Designing a minibinder for a Bacillus salacetis protein

The target is a nucleotidyltransferase domain-containing protein from Bacillus salacetis.

Target sequence: MRRDEKKAKITGTCFNCPTNKGSRSTSKRRKRTLLLKEKANTLLYRFTNWTETQDSILAAAVVGSFARGDYHEGSDVDLVIITTDKKAVMRAVFSDFVYETIIRFQIEEWGPYLSSLRIVYDNGLEVEFGVTTVDWVKEPLDSGTKNVVKDGFRSLLDKEGLFGEINQFLEEK

Starting binder sequence: MRRRRGGFLRFRVVVDVREMIREFGAGRVRRVVNEIIDITPDAYERYLELQEREGIYISDEDFLRSLARSLRRLRRRFLRERR

Computed backbone of the complex, before any changes:
């Protein structure tokens, strides 16, 4: 779930921020949802395997529409990564995680402890890698965490049982 | 996915990676992206600490302008360097 907060873009941006209308020009067709599902499934499979190889990644999950299953053409994949080293994981998502060719990379800051990498791949898939710490699942669960997981949550990896409180919260409903 | 909190600045830094790799090569682009990753979260954390712990008010616009200057300095250094 999103909450209102101030948003800003750094115009003229740090590097090559093209002035052309780089939004998607590809057609929006109903059958693109099937291609979206295939692209997302491949991403999730590779991502899950990759997180298993990363000692600093303690847990990972998909949230939002891909956790609920009600995604549509244009939906992005929303991931959460709990790590002991946020910057190392952010670098590794860009440099080490292998999927499709990256065409655009954005860092978004969301308050005091979550940084997200929004990546557009050349196959059209957009992925948000939310990188955070164990504070995201601290007891008692923060209302922000509760709001996100109520909106769809599926664990991909949990090396240390960190999602236990989330699972209990969701089942008590 | 996101945790949402009212009252916190949300912002983004955008890099068109394909264009940069085509012009400068993957190795140089990887290094500068890593520097942006190092700078951006730390600058935001420091901005929040100044307001929360020290009571020093810095407007969101002033913070963003300061970050943009840091990123422009990085960009100038990146463009000036030769192999």
């Amino acid at each position: 779930m999103r909450r209102d907060e101030k948003k800003a873009k750094i115009t003229g941006t740090c590097f090559n921020c093209p002035t052309n209308k780089g939004s998607r020009s590809t057609s929006k067709r109903r059958k693109r949802t099937l291609l979206l599902k295939e692209k997302a499934n491949t991403l999730l499979y590779r991502f899950t395997n990759w997180t298993e190889t990363q000692d600093s990644i303690l847990a990972a999950a998909v949230v939002g529409s891909f956790a609920r299953g009600d995604y549509h053409e244009g939906s992005d994949v929303d991931l959460v990564i709990i790590t002991t080293d946020k910057k190392a994981v952010m670098r590794a998502v860009f440099s080490d995680f292998v999927y499709e060719t990256i065409i655009r990379f954005q860092i978004e800051e969301w308050g005091p402890y979550l940084s997200s990498l929004r990546i557009v791949y050349d196959n059209g898939l957009e992925v948000e890698f939310g990188v955070t710490t164990v504070d995201w699942v601290k007891e008692p669960l923060d209302s922000g965490t509760k709001n996100v997981v109520k909106d769809g949550f599926r664990s991909l990896l949990d090396k240390e049982g960190l999602f236990g409180e989330i699972n209990q919260f969701l089942e008590e409903k | 996915m996101r945790r949402r909190r009212g009252g916190f600045l949300r912002f983004r830094v955008v890099v068109d990676v394909r264009e940069m790799i085509r012009e400068f090569g993957a190795g140089r682009v990887r290094r500068v992206v890593n520097e942006i990753i190092d700078i951006t979260p730390d600058a935001y954390e420091r901005y929040l600490e100044l307001q929360e712990r020290e009571g020093i008010y810095i407007s969101d616009e002033d913070f963003l302008r300061s970050l943009a200057r840091s990123l422009r300095r990085l960009r100038r250094r990146f463009l000036r360097e030769r192999r």

Every structure and binding effect here is a computational prediction, and none has been measured.

Q: Is the binder predicted to bind worse after Phe8Tyr and Pro41Leu than it does at the start?

A: No, it is predicted to bind better, and this variant becomes the baseline. Tyr8 rests against the target's Gly111 and Pro112, as phenylalanine did. In the binder's second helix, Pro41 only grazed the target's Met90, Glu109 and Ser115, whereas Leu41 settles against Lys87 and Met90. The binder's Ile37 also gains target Ile107. Leucine suits a helix and offers methionine a greasy partner, a plausible explanation, though this round cannot separate the two mutations.

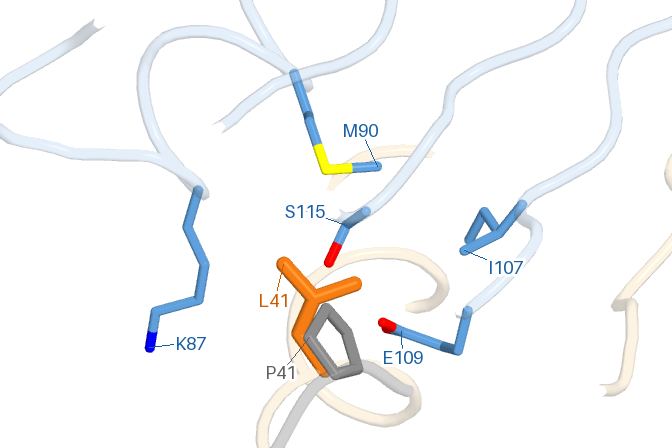
Pro41Leu near target Lys87, Met90 and Ile107, with the old side chain gray, the new one orange and target residues blue. Dashes in these pictures mark polar contacts in a single prediction; the text counts only contacts that most of the models share.

Q: Where does Leu48Pro belong: stronger binder, weaker binder or no change?

A: Weaker binder, by prediction, so Leu48 stays. It lies against the target's Pro112, a contact proline loses, and the binder's Tyr44 also lets go of target Gly111. Proline lacks the backbone NH that a helix uses, so it may disturb this part of the second helix.

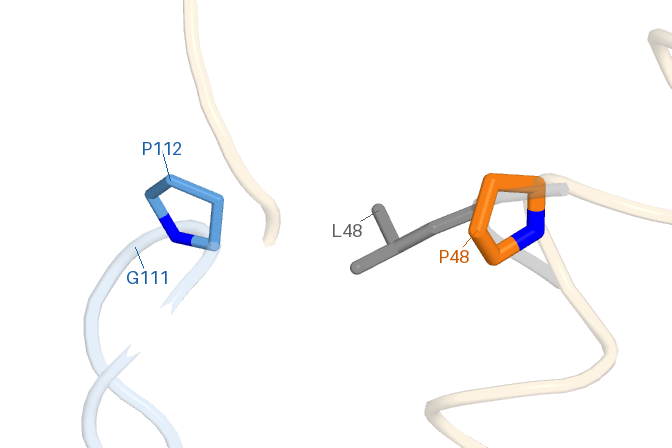
Leu48Pro with target Gly111 and Pro112.

Q: What happens to binding in the Asn34Phe variant?

A: It is predicted to go up, and Phe34 joins the baseline. Asn34, in the second helix, touched the target's Arg91. Phenylalanine keeps that contact and reaches Ser95, while the binder's Asp42 now nestles against target Lys87. A broad ring can lie along an arginine side chain, and probably covers more of this target helix.

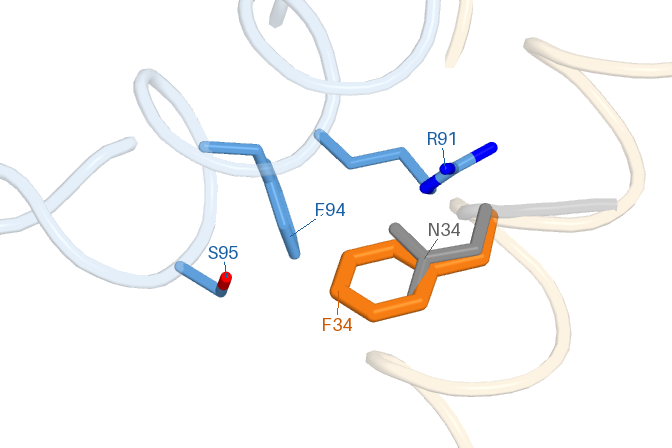
Asn34Phe with target Arg91, Phe94 and Ser95.

Q: Do Val14Pro and Leu41Phe together make a worse binder than the baseline?

A: Yes, predicted binding is far worse, and both are dropped. Val14, in the binder's strand, made backbone hydrogen bonds with target Thr13 and Phe15 and touched Cys14, Cys17, Arg104 and Gln106. Leu41 met target Lys87 and Met90. The variant cannot be placed reliably on the target, so its contacts are unknown. Proline cannot donate a backbone hydrogen bond and may break the strand pairing, but the bulkier Phe41 could also contribute.

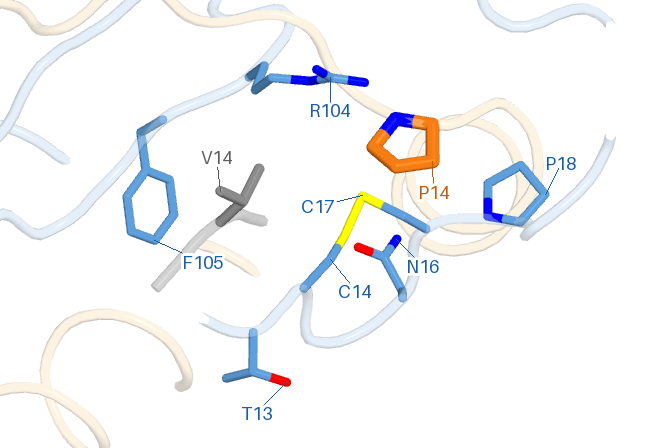
Val14Pro near target Thr13, Cys14 and Arg104, with the variant laid onto the earlier design's pose.

Q: Does Arg10Gln give a stronger binder, a weaker one or no change?

A: No real change is predicted, and the baseline stands. Both side chains lean on the target's Trp110 from a binder loop, suggesting that this contact needs no positive charge.

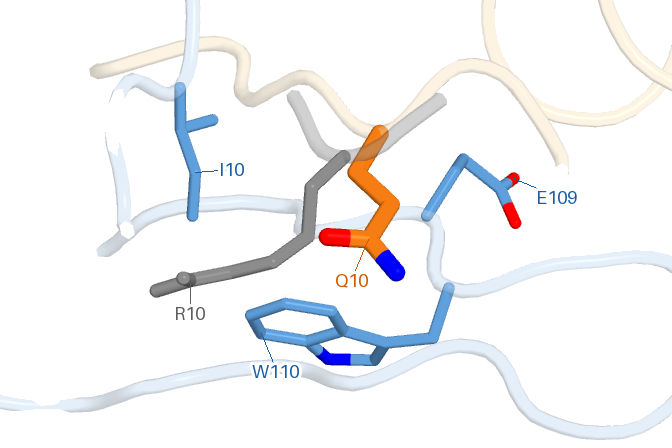
Arg10Gln with target Ile10, Glu109 and Trp110.

Q: What becomes of binding with Leu41Pro and Leu64Phe?

A: It is predicted to fall sharply, so neither is kept. Pro41 gives up target Met90 and only brushes Lys87, Glu109 and Ser115. In the third helix, Phe64 loses leucine's contact with target Thr11. The binder shifts: its Arg12 gains target Gln106 and a salt bridge to Glu108, but Val14 and Arg18 lose backbone bonds to target Phe15 and Ile103, and Asp16 loses its salt bridge to target Arg104. This fits the first round's hint that leucine suits position 41 better than proline, although Phe64 may share the blame.

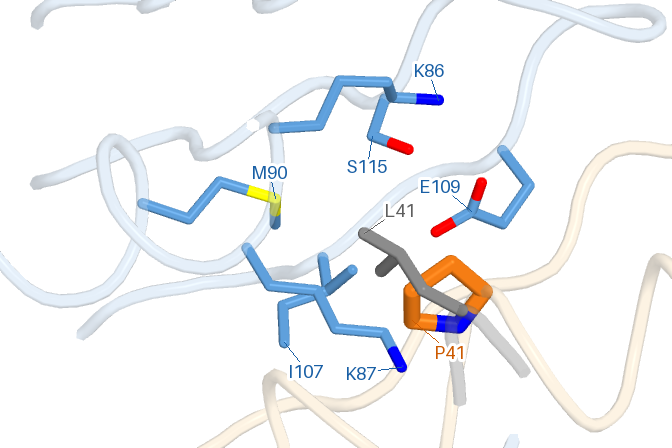
Leu41Pro near target Lys87, Met90, Glu109 and Ser115.

Q: Is binding worse after Phe11Tyr?

A: No, it is predicted to be about the same, and Phe11 stays. Tyrosine still touches target Glu109 but loses this strand position's backbone bond to it. The binder's Leu41 gains target Ser115, while Val14 and Asp16 part from target Arg104, and Val32 from target Phe15. The added hydroxyl seems to bring no net benefit.

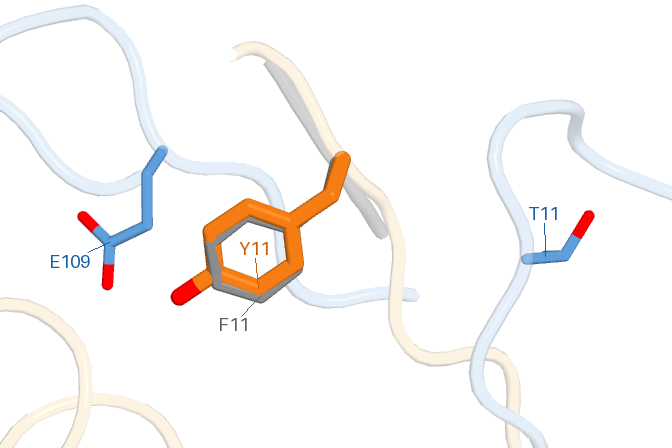
Phe11Tyr with target Thr11 and Glu109.

Q: Which bin does Arg5Glu fall into: stronger, weaker or unchanged?

A: Unchanged, in the prediction, so it is not adopted. Neither residue at this loop position makes lasting contact with the target, which probably explains why reversing the charge matters so little.

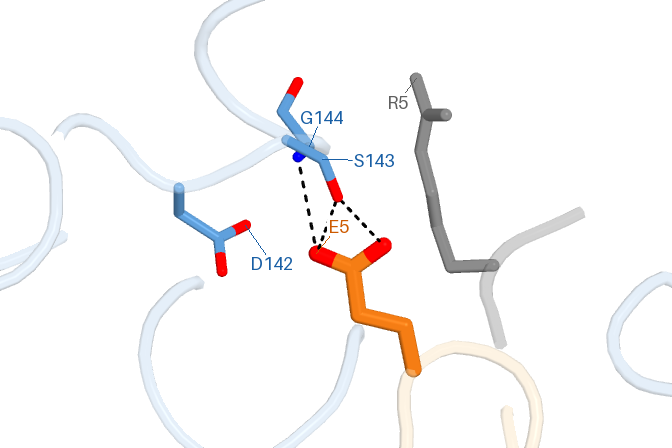
Arg5Glu with target Asp142, Ser143 and Gly144, the old binder laid onto the new pose.

Q: How does binding respond to Leu41Val and Leu48Asn?

A: It likely stays put, as does the baseline. Val41 keeps target Lys87 and Met90, so a smaller hydrophobic residue appears adequate. Asn48 loses target Pro112 without evident cost. Unless the two mutations offset each other, the earlier harm from Leu48Pro probably owes more to proline's backbone than to that missing contact.

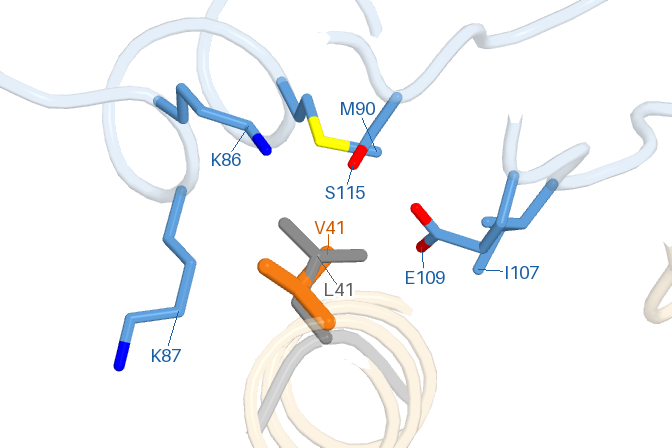
Leu41Val near target Lys87, Met90 and Ile107.

Q: Does Arg75Lys leave the binder worse off?

A: No, computed binding is about the same, and Arg75 remains. From the third helix, either residue lies against target Phe15 and hydrogen bonds to its backbone. Both are long and positively charged, so they seem able to do the same job.

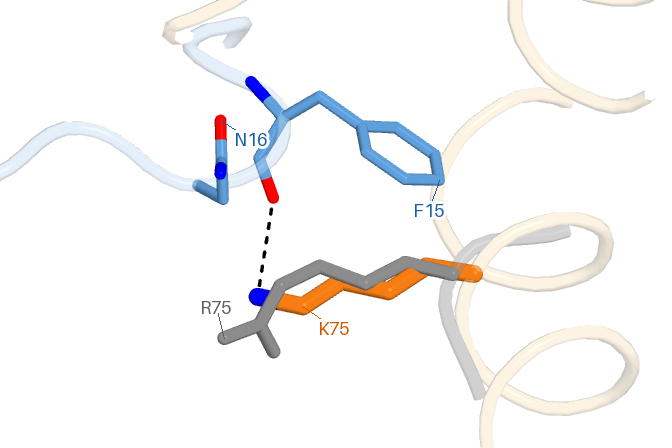
Arg75Lys with target Phe15 and Asn16.

Q: Stronger, weaker or no change: where does Phe78Tyr go?

A: Stronger, by prediction, and Tyr78 enters the baseline. Neither ring at this third-helix position has a stable target contact. Elsewhere, the binder's Val17, Phe24 and Val29 gain contacts with target Ile103, Phe15 and Phe94, respectively. Its Val14 and Asp16 lose target Arg104, and Met20 loses target Asn16. The helices may settle differently against the hydrophobic surface, but no direct contact explains the gain.

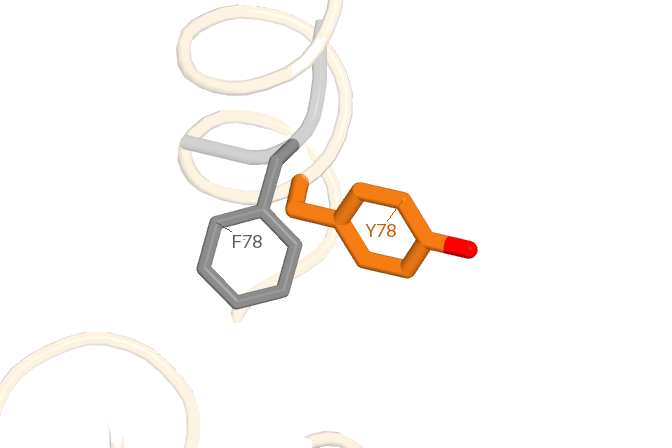
Phe78Tyr, with no target residue close enough to be drawn.

Q: What does Val32Tyr do to binding?

A: Predicted binding holds about level, and Val32 is retained. Valine, in the second helix, touched target Phe15, whereas the larger tyrosine only skims Ile10. The binder moves, losing backbone bonds from its Arg12 to target Thr11 and Thr13, and from Val14 to target Thr13. The contacts do not explain why these losses cost so little.

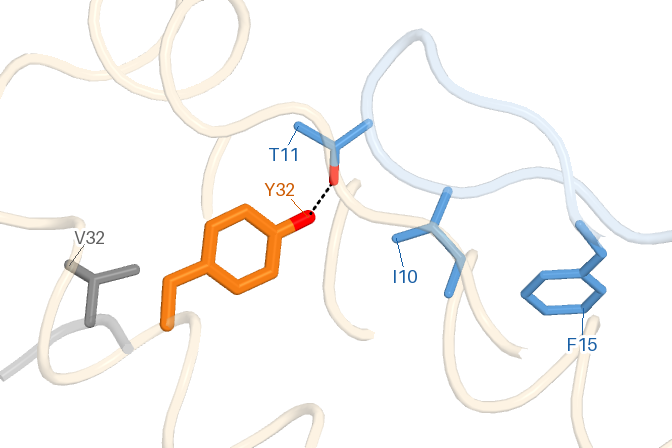
Val32Tyr with target Ile10, Thr11 and Phe15.

Q: Is the binder worse with Arg2Ala and Val15Gly?

A: No, it is expected to bind about as well, and neither is carried forward. Loop position 2 stays clear of the target either way. In the strand, Gly15 loses valine's side-chain contact with target Phe105 but keeps the backbone bond. The binder's Met20 now reaches Phe105, perhaps compensating, while Val29 loses target Phe94.

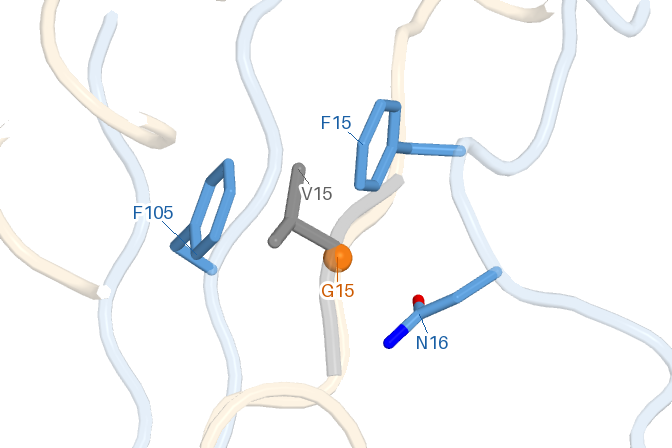
Val15Gly with target Phe15, Asn16 and Phe105.

Q: Does Leu9Met count as stronger, weaker or no change?

A: No change is predicted, so Leu9 stays. This loop residue glanced off target Thr11, Glu109 and Gly111, and methionine just reaches Glu109. Such faint contacts probably contribute little.

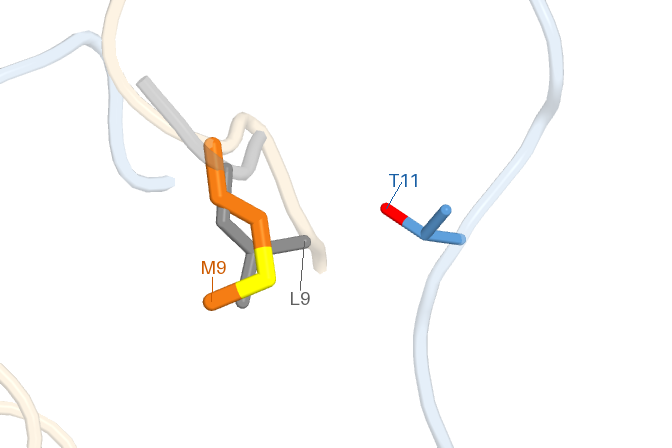
Leu9Met with target Thr11.

Q: What happens to binding with Glu23Asp?

A: It likely stays where it is, and the baseline is unchanged. Glu23, in the first helix, made only marginal contact with target Asn16. The shorter aspartate loses it, apparently harmlessly.

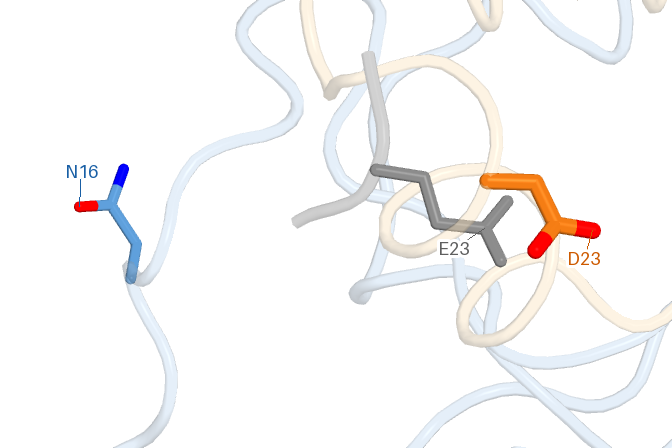
Glu23Asp with target Asn16.

The best design carries Phe8Tyr, Asn34Phe, Pro41Leu and Phe78Tyr. It is predicted to bind far better than the start, with a confidently modelled interface.

Final binder sequence: MRRRRGGYLRFRVVVDVREMIREFGAGRVRRVVFEIIDITLDAYERYLELQEREGIYISDEDFLRSLARSLRRLRRRYLRERR

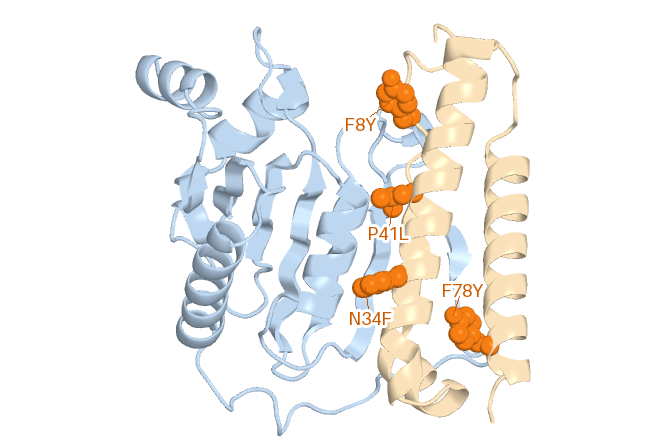
The final complex, with the target pale blue, the binder pale orange and side chains that differ from the start as orange spheres.

For this target, the predictions favor a binder strand that pairs through its backbone: positions 11, 13 and 15 with target Glu109, Ile107 and Phe105, and positions 12 and 14 with target Thr11, Thr13 and Phe15. Around it, hydrophobic binder residues cover the target's nonpolar surface. Val17, Val29 and Val33 meet Phe94, while Met20, Phe24, Val32, Ile36 and Leu74 gather around Phe15, though most of these go unmutated here.

Along the second helix, the predictions favor an aromatic ring at 34 against target Arg91 and Ser95, and leucine or valine at 41 against Lys87 and Met90. The binder's acidic Asp38 and Asp42 pair with target Arg91 and Lys87. Tyrosine is preferred to phenylalanine at 78, for unclear reasons, while binder positions 5, 9, 10, 23 and 75 tolerate the swaps tried. The main thing to avoid is proline in the pairing strand or second helix, a caution isolated at 48 and suggested by paired mutations at 14 and 41.